# Minibinder mutants against mannose-1-phosphate guanylyltransferase 1

The target is mannose-1-phosphate guanylyltransferase 1.

Target sequence: MELPYRVEKPWGYELVWARTDRYVGKIIHIEPGHLLSLQYHNQKDETIFVLRGEIIFRIKEGEKLVERRMREGESCHIPPLTVHQMEAVSSADLLEASTPELDDVVRLEDRYGRV

Starting binder: QLTEEEEIEEIRRMIEEVIPESISRRERRQLLEIFVDLVRDASADERRSLKRELRELRRNPGRVGGLSADEFERRIMLALLGRAAL

In silico complex, binder last:
Amino acid sequence: MELPYRVEKPWGYELVWARTDRYVGKIIHIEPGHLLSLQYHNQKDETIFVLRGEIIFRIKEGEKLVERRMREGESCHIPPLTVHQMEAVSSADLLEASTPELDDVVRLEDRYGRV
Amino acid sequence: QLTEEEEIEEIRRMIEEVIPESISRRERRQLLEIFVDLVRDASADERRSLKRELRELRRNPGRVGGLSADEFERRIMLALLGRAAL
């Protein structure tokens, strides 16, 4: 597959700029006011980094879904089996570095009906 | 009194009992491995919530009949989290 390539989403797009059997690098572009799915991954291990804009990031810690604002220059590790959700306050660009399981997503709640 | 490992095994058996027949033997095995990991990290309250839903699904198997492996995984994870399925 030729790199880079773009994947359209109901909330924006992903640009896959690196992909090997060992890792994936993406840019995630989210249009303002969009709420991404509440989800987890069975095997995918990832870290996100805010390149531009601001998001509300929700991640399950113990029994609670902890909410924090993340701004440019901040990152968060999302281990496998960790429930999380992102919401764009403004137009946002994120980097994602991850293991290579591109289709590994369990959507628990989705504003766009993909459950 | 059950140890943590005994409780996890009890929940595994309860999940296995309600997995729809439409889900293949390979997918059943994969689902059970996933759920053991999820339940191990779950709180006591989350485990109770899941057990309550699993007992209900045992009584009303049509509620999960025909679900794919992915749909079943989602349904059980929502029960573990104490959230309603849509």

All structures and binding outcomes here are computed predictions rather than measurements.

## 1. D70H

The predicted outcome of D70H is a much more stable complex than the starting binder forms. D70, in binder helix 4, has no steady contact with the target, whereas H70 rests against target V106. Binder D37 also gains contact with target L81. A largely neutral ring probably suits the nonpolar valine better than a carboxylate does. This mutant becomes the current lead.

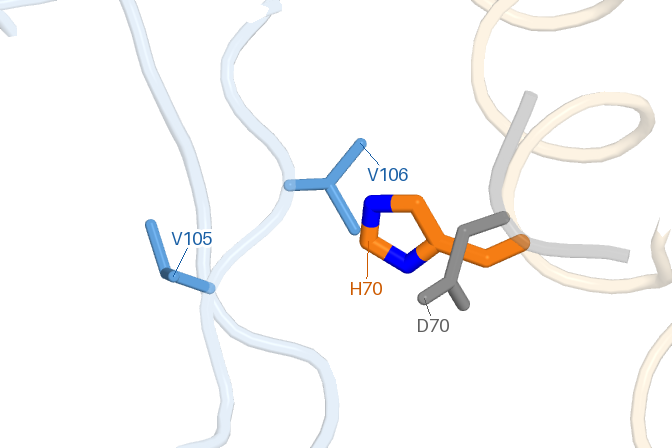
D70H with the old side chain in gray, the new one in orange, and target V105 and V106 in blue. The close-ups each come from a single predicted structure, whose polar contacts are dashed; the description keeps to bonds found in a majority of the models.

## 2. D45R

The takeaway for D45R is that predicted binding improves. In binder helix 3, D45 places a negative charge near target E63, while R45 lies against that glutamate. Replacing repulsion with a complementary charge is the likely benefit. The current lead now carries D70H/D45R.

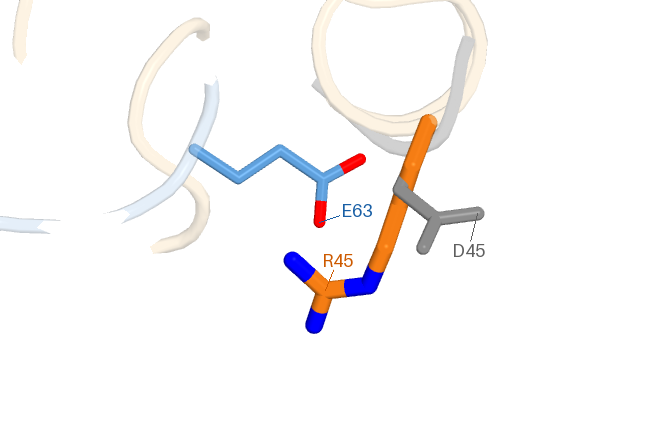
D45R beside target E63.

## 3. A85K

Following A85K, the binder is expected to hold the target about as tightly as the current lead. Neither alanine nor lysine at this loop position makes a lasting target contact. Binder R83 gains contact with target L38 and binder L86 loses target E109, with no evident net effect. The change is not kept.

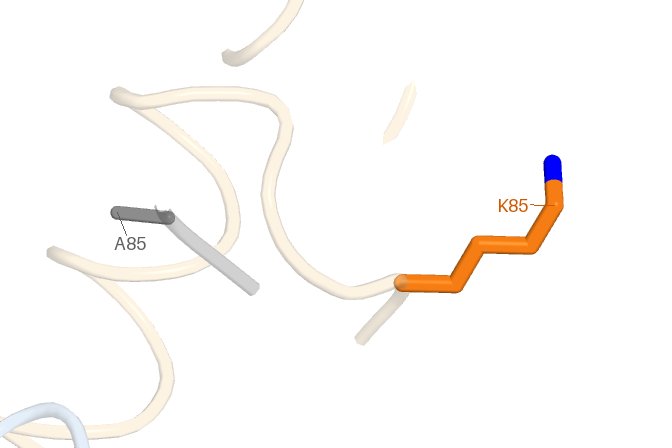
A85K, with the old binder laid onto the new pose and no target residue near enough to draw.

## 4. L38Y

The modelled outcome of L38Y is a much less stable complex. In binder helix 2, L38 nestles against target Y40 and L81. Tyrosine keeps the L81 contact and hydrogen-bonds to its backbone, but gives up Y40. Binder D37 also loses target L81, and binder M77 loses target L108. The larger ring seems to disturb more packing than its hydrogen bond repays, so leucine stays.

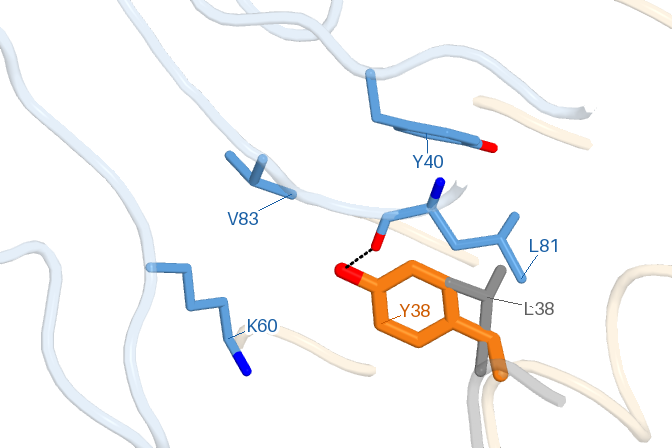
L38Y among target Y40, K60, L81 and V83.

## 5. S43N

For S43N, the takeaway is that predicted binding deteriorates sharply. Binder loop residue S43 hydrogen-bonds to target E63; asparagine touches E63 without that bond. Binder R45 and E46 also lose their packing against E63, while binder R83 gains target L38 and binder L86 loses target E109. Serine's short hydroxyl probably has a geometry the amide cannot match, and it is retained.

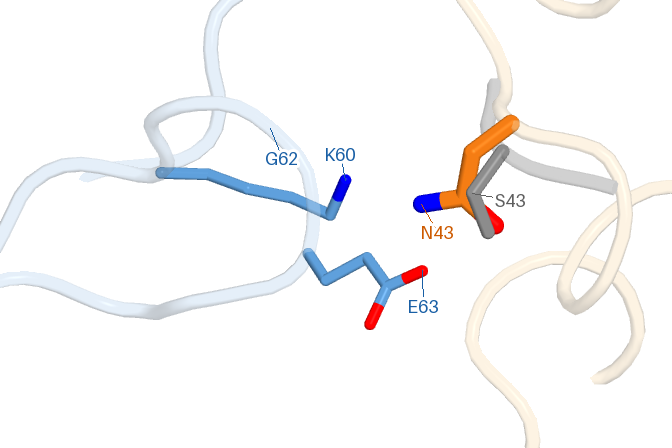
S43N near target K60, G62 and E63.

## 6. I34R

Following I34R, the binder is predicted to bind far less tightly. I34, in binder helix 2, leans on target N42. Arginine preserves that contact and adds a hydrogen bond, while binder D37 loses target L81 and binder R83 gains target L38. A long, charged side chain may fit here less well than a compact nonpolar one, despite the polar partner. The current lead stands.

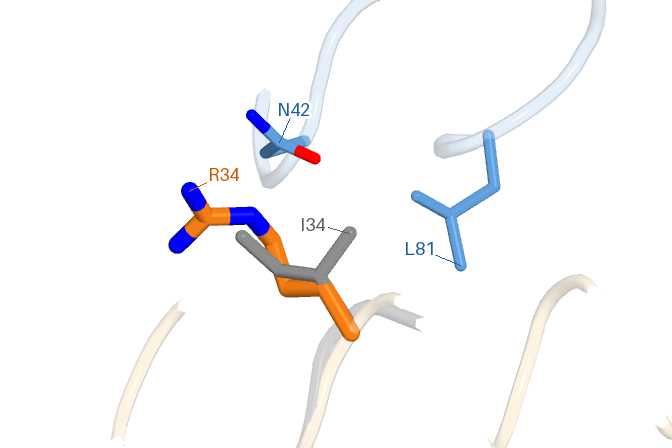
I34R alongside target N42 and L81.

## 7. I34E

The computed outcome of I34E is a strongly destabilized complex. Glutamate still meets target N42, but packing is lost between binder E46 and target E63, binder E73 and target Y40, and binder L86 and target E109. Since both charges fare poorly, isoleucine's shape or nonpolar character probably matters. I34 stays.

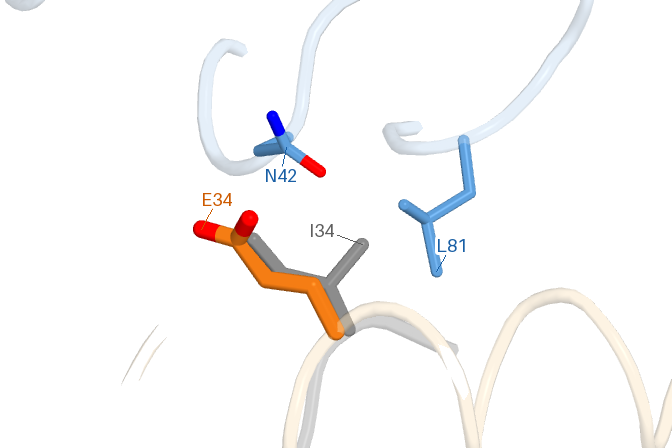
I34E with target N42 and L81.

## 8. L78V

The takeaway for L78V is a steep drop in predicted binding. L78, in binder helix 4, sits against target L108, which the shorter valine only grazes. Binder R74 also stops packing against L108, as do binder E46 against target E63 and binder E73 against target Y40. Hydrophobicity without leucine's reach appears insufficient, and the change is dropped.

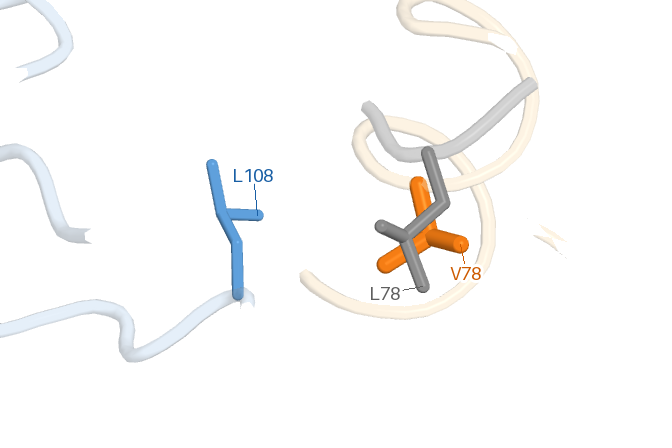
L78V opposite target L108.

## 9. E73Q

Following E73Q, the binder is expected to bind less tightly. E73, in binder helix 4, hydrogen-bonds to target Y40 and N42 and also rests against Y40. Glutamine keeps the bonds but loses the packing. That loss may explain the decline, and a neutral amide may also accept hydrogen bonds less strongly than a carboxylate. E73 is retained.

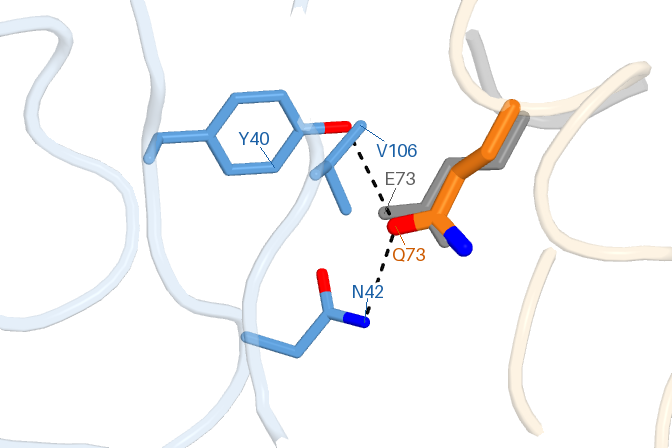
E73Q amid target Y40, N42 and V106.

## 10. L81F

The predicted outcome of binder L81F is a large loss of complex stability. This helix 4 leucine lies along target K60. Phenylalanine touches both K60 and target V83, while binder L86 loses target E109. The contacts alone do not explain so large a decline, though the rigid ring may fit poorly. The current lead is unchanged.

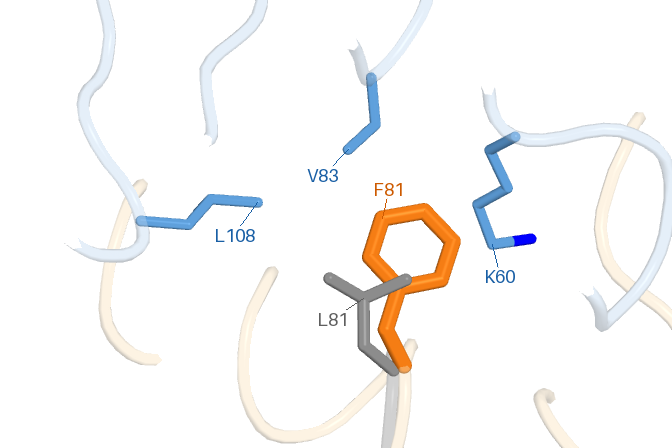
Binder L81F with target K60, V83 and L108.

## 11. E46D

For E46D, the takeaway is that modelled binding deteriorates greatly. E46, in binder helix 3, forms a salt bridge with target K60 and touches target E63. Aspartate keeps the bridge but not the E63 contact, and binder D37 loses target L81. With charge conserved, the shorter reach is the likely problem. Glutamate stays.

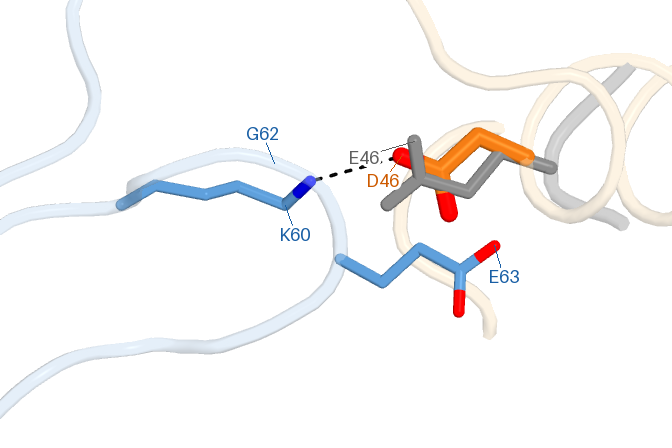
E46D next to target K60, G62 and E63.

## 12. I34Y

Following I34Y, the binder is predicted to hold the target much more weakly. Tyrosine contacts target N42 as isoleucine does. Binder E73 gains target V106, but binder E46 loses target E63 and binder L86 loses target E109. Arginine, glutamate and tyrosine are all longer and more polar than isoleucine, which suggests that a compact aliphatic group suits this spot. The change is set aside.

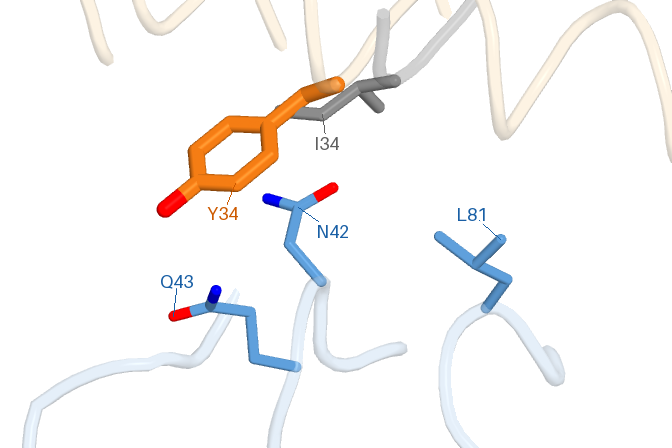
I34Y near target N42, Q43 and L81.

## 13. A85G

The computed outcome of A85G is essentially unchanged complex stability. Like alanine, glycine has no steady target partner in this binder loop. Together with A85K, this suggests that the position contributes little to the interface. The current lead keeps A85.

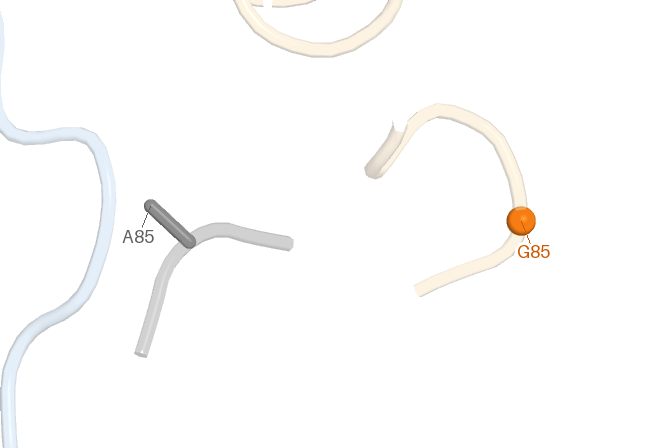
A85G, with the old binder superimposed on the new pose and no target residue close enough to show.

## 14. D41Q

The takeaway for D41Q is that predicted binding strengthens. D41, in binder helix 2, has no lasting target contact, whereas Q41 hydrogen-bonds to the backbone of target L81. Glutamine is longer and can donate a hydrogen bond, which probably outweighs the loss of contact between binder L86 and target E109. The current lead becomes D70H/D45R/D41Q.

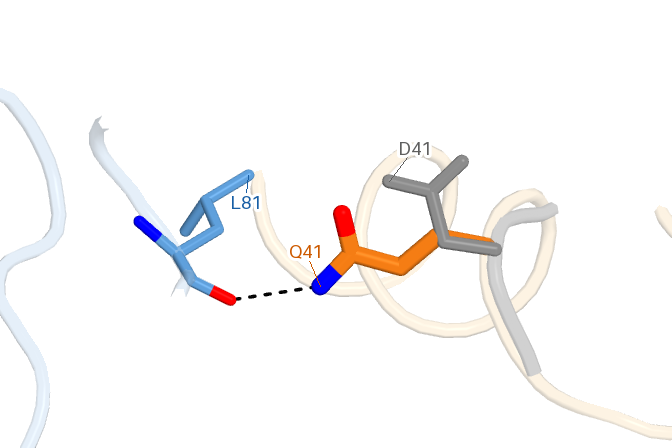
D41Q beside target L81.

## 15. S43A

Following S43A, the binder is expected to bind far less tightly. Alanine in this binder loop still touches target E63 but has no hydroxyl to bond with it. The pose shifts, and binder Q41 loses its bond to the backbone of target L81. Both S43A and S43N remove the hydrogen bond to E63, suggesting that it helps anchor the binder. S43 stays.

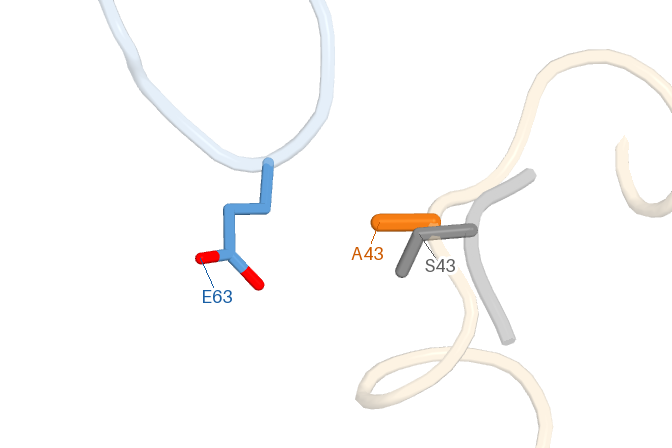
S43A facing target E63.

## 16. E73Y

The modelled outcome of E73Y is a severely destabilized complex. Glutamate in binder helix 4 hydrogen-bonds to target Y40 and N42, but the tyrosine mutant cannot be placed reliably on the target, so its contacts are unknown. Taken with E73Q, the result suggests a preference for the carboxylate here. The change is not kept.

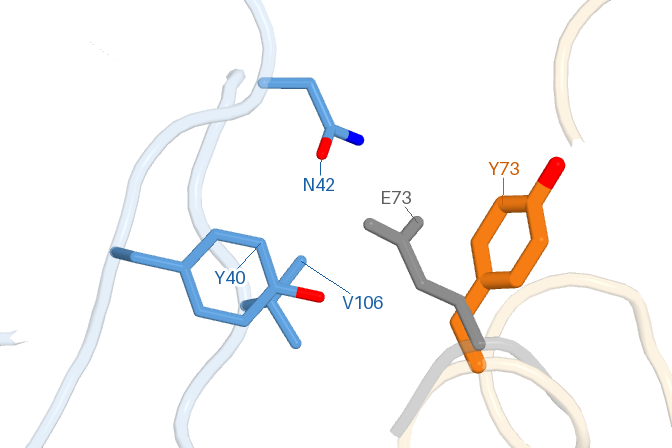
E73Y laid onto the earlier design's pose, with target Y40, N42 and V106.

## The resulting design

The best design overall is D41Q/D45R/D70H. It is predicted to bind far better than the starting binder, and its interface is modelled with confidence.

Final sequence: QLTEEEEIEEIRRMIEEVIPESISRRERRQLLEIFVDLVRQASARERRSLKRELRELRRNPGRVGGLSAHEFERRIMLALLGRAAL

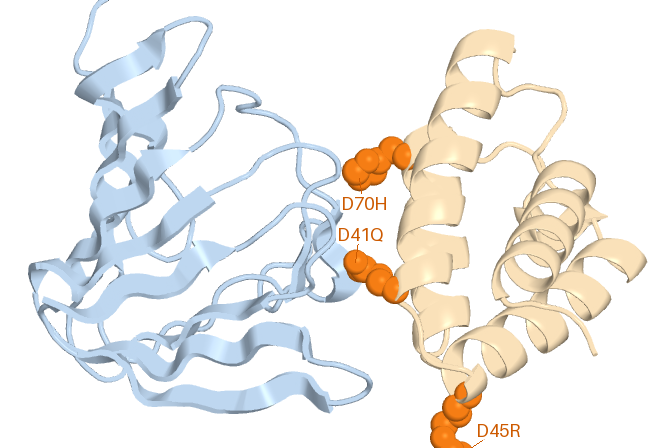
The whole final complex, with the target in pale blue, the binder in pale orange, and side chains that differ from the start as orange spheres.

## What this target wants from a binder

Along the target strand from V106 to E109, the predictions favor side chains that reach and cover nonpolar groups: binder H70 against target V106, and binder L78 against target L108. Binder R74 bonds to the backbone of target R107 and L108, binder M77 touches target Y40 and L108, and binder R83 pairs with target E109, though no mutant tests these positions.

Around target Y40, N42 and L81, the predictions favor aliphatic packing from binder I34 and L38, a hydrogen-bonding glutamate at binder position 73, and a glutamine at 41 that reaches the target backbone.

At target K60 and E63, they favor complementary charges and a close fit. Binder E46 pairs with K60 while binder L81 lies against it. Binder S43 offers its hydroxyl to E63, and binder R45 forms a salt bridge with E63 in the final model.

The predictions argue against an acid at binder position 45, charged residues at 34, the aromatic replacements tried at 34, 38, 73 and 81, shorter side chains at 46 and 78, and loss of the hydroxyl at 43. Binder position 85 tolerates both lysine and glycine. The favored changes fall where the old residue lacks a steady contact or faces a like charge, while an added contact does not compensate for replacing a side chain that already fits.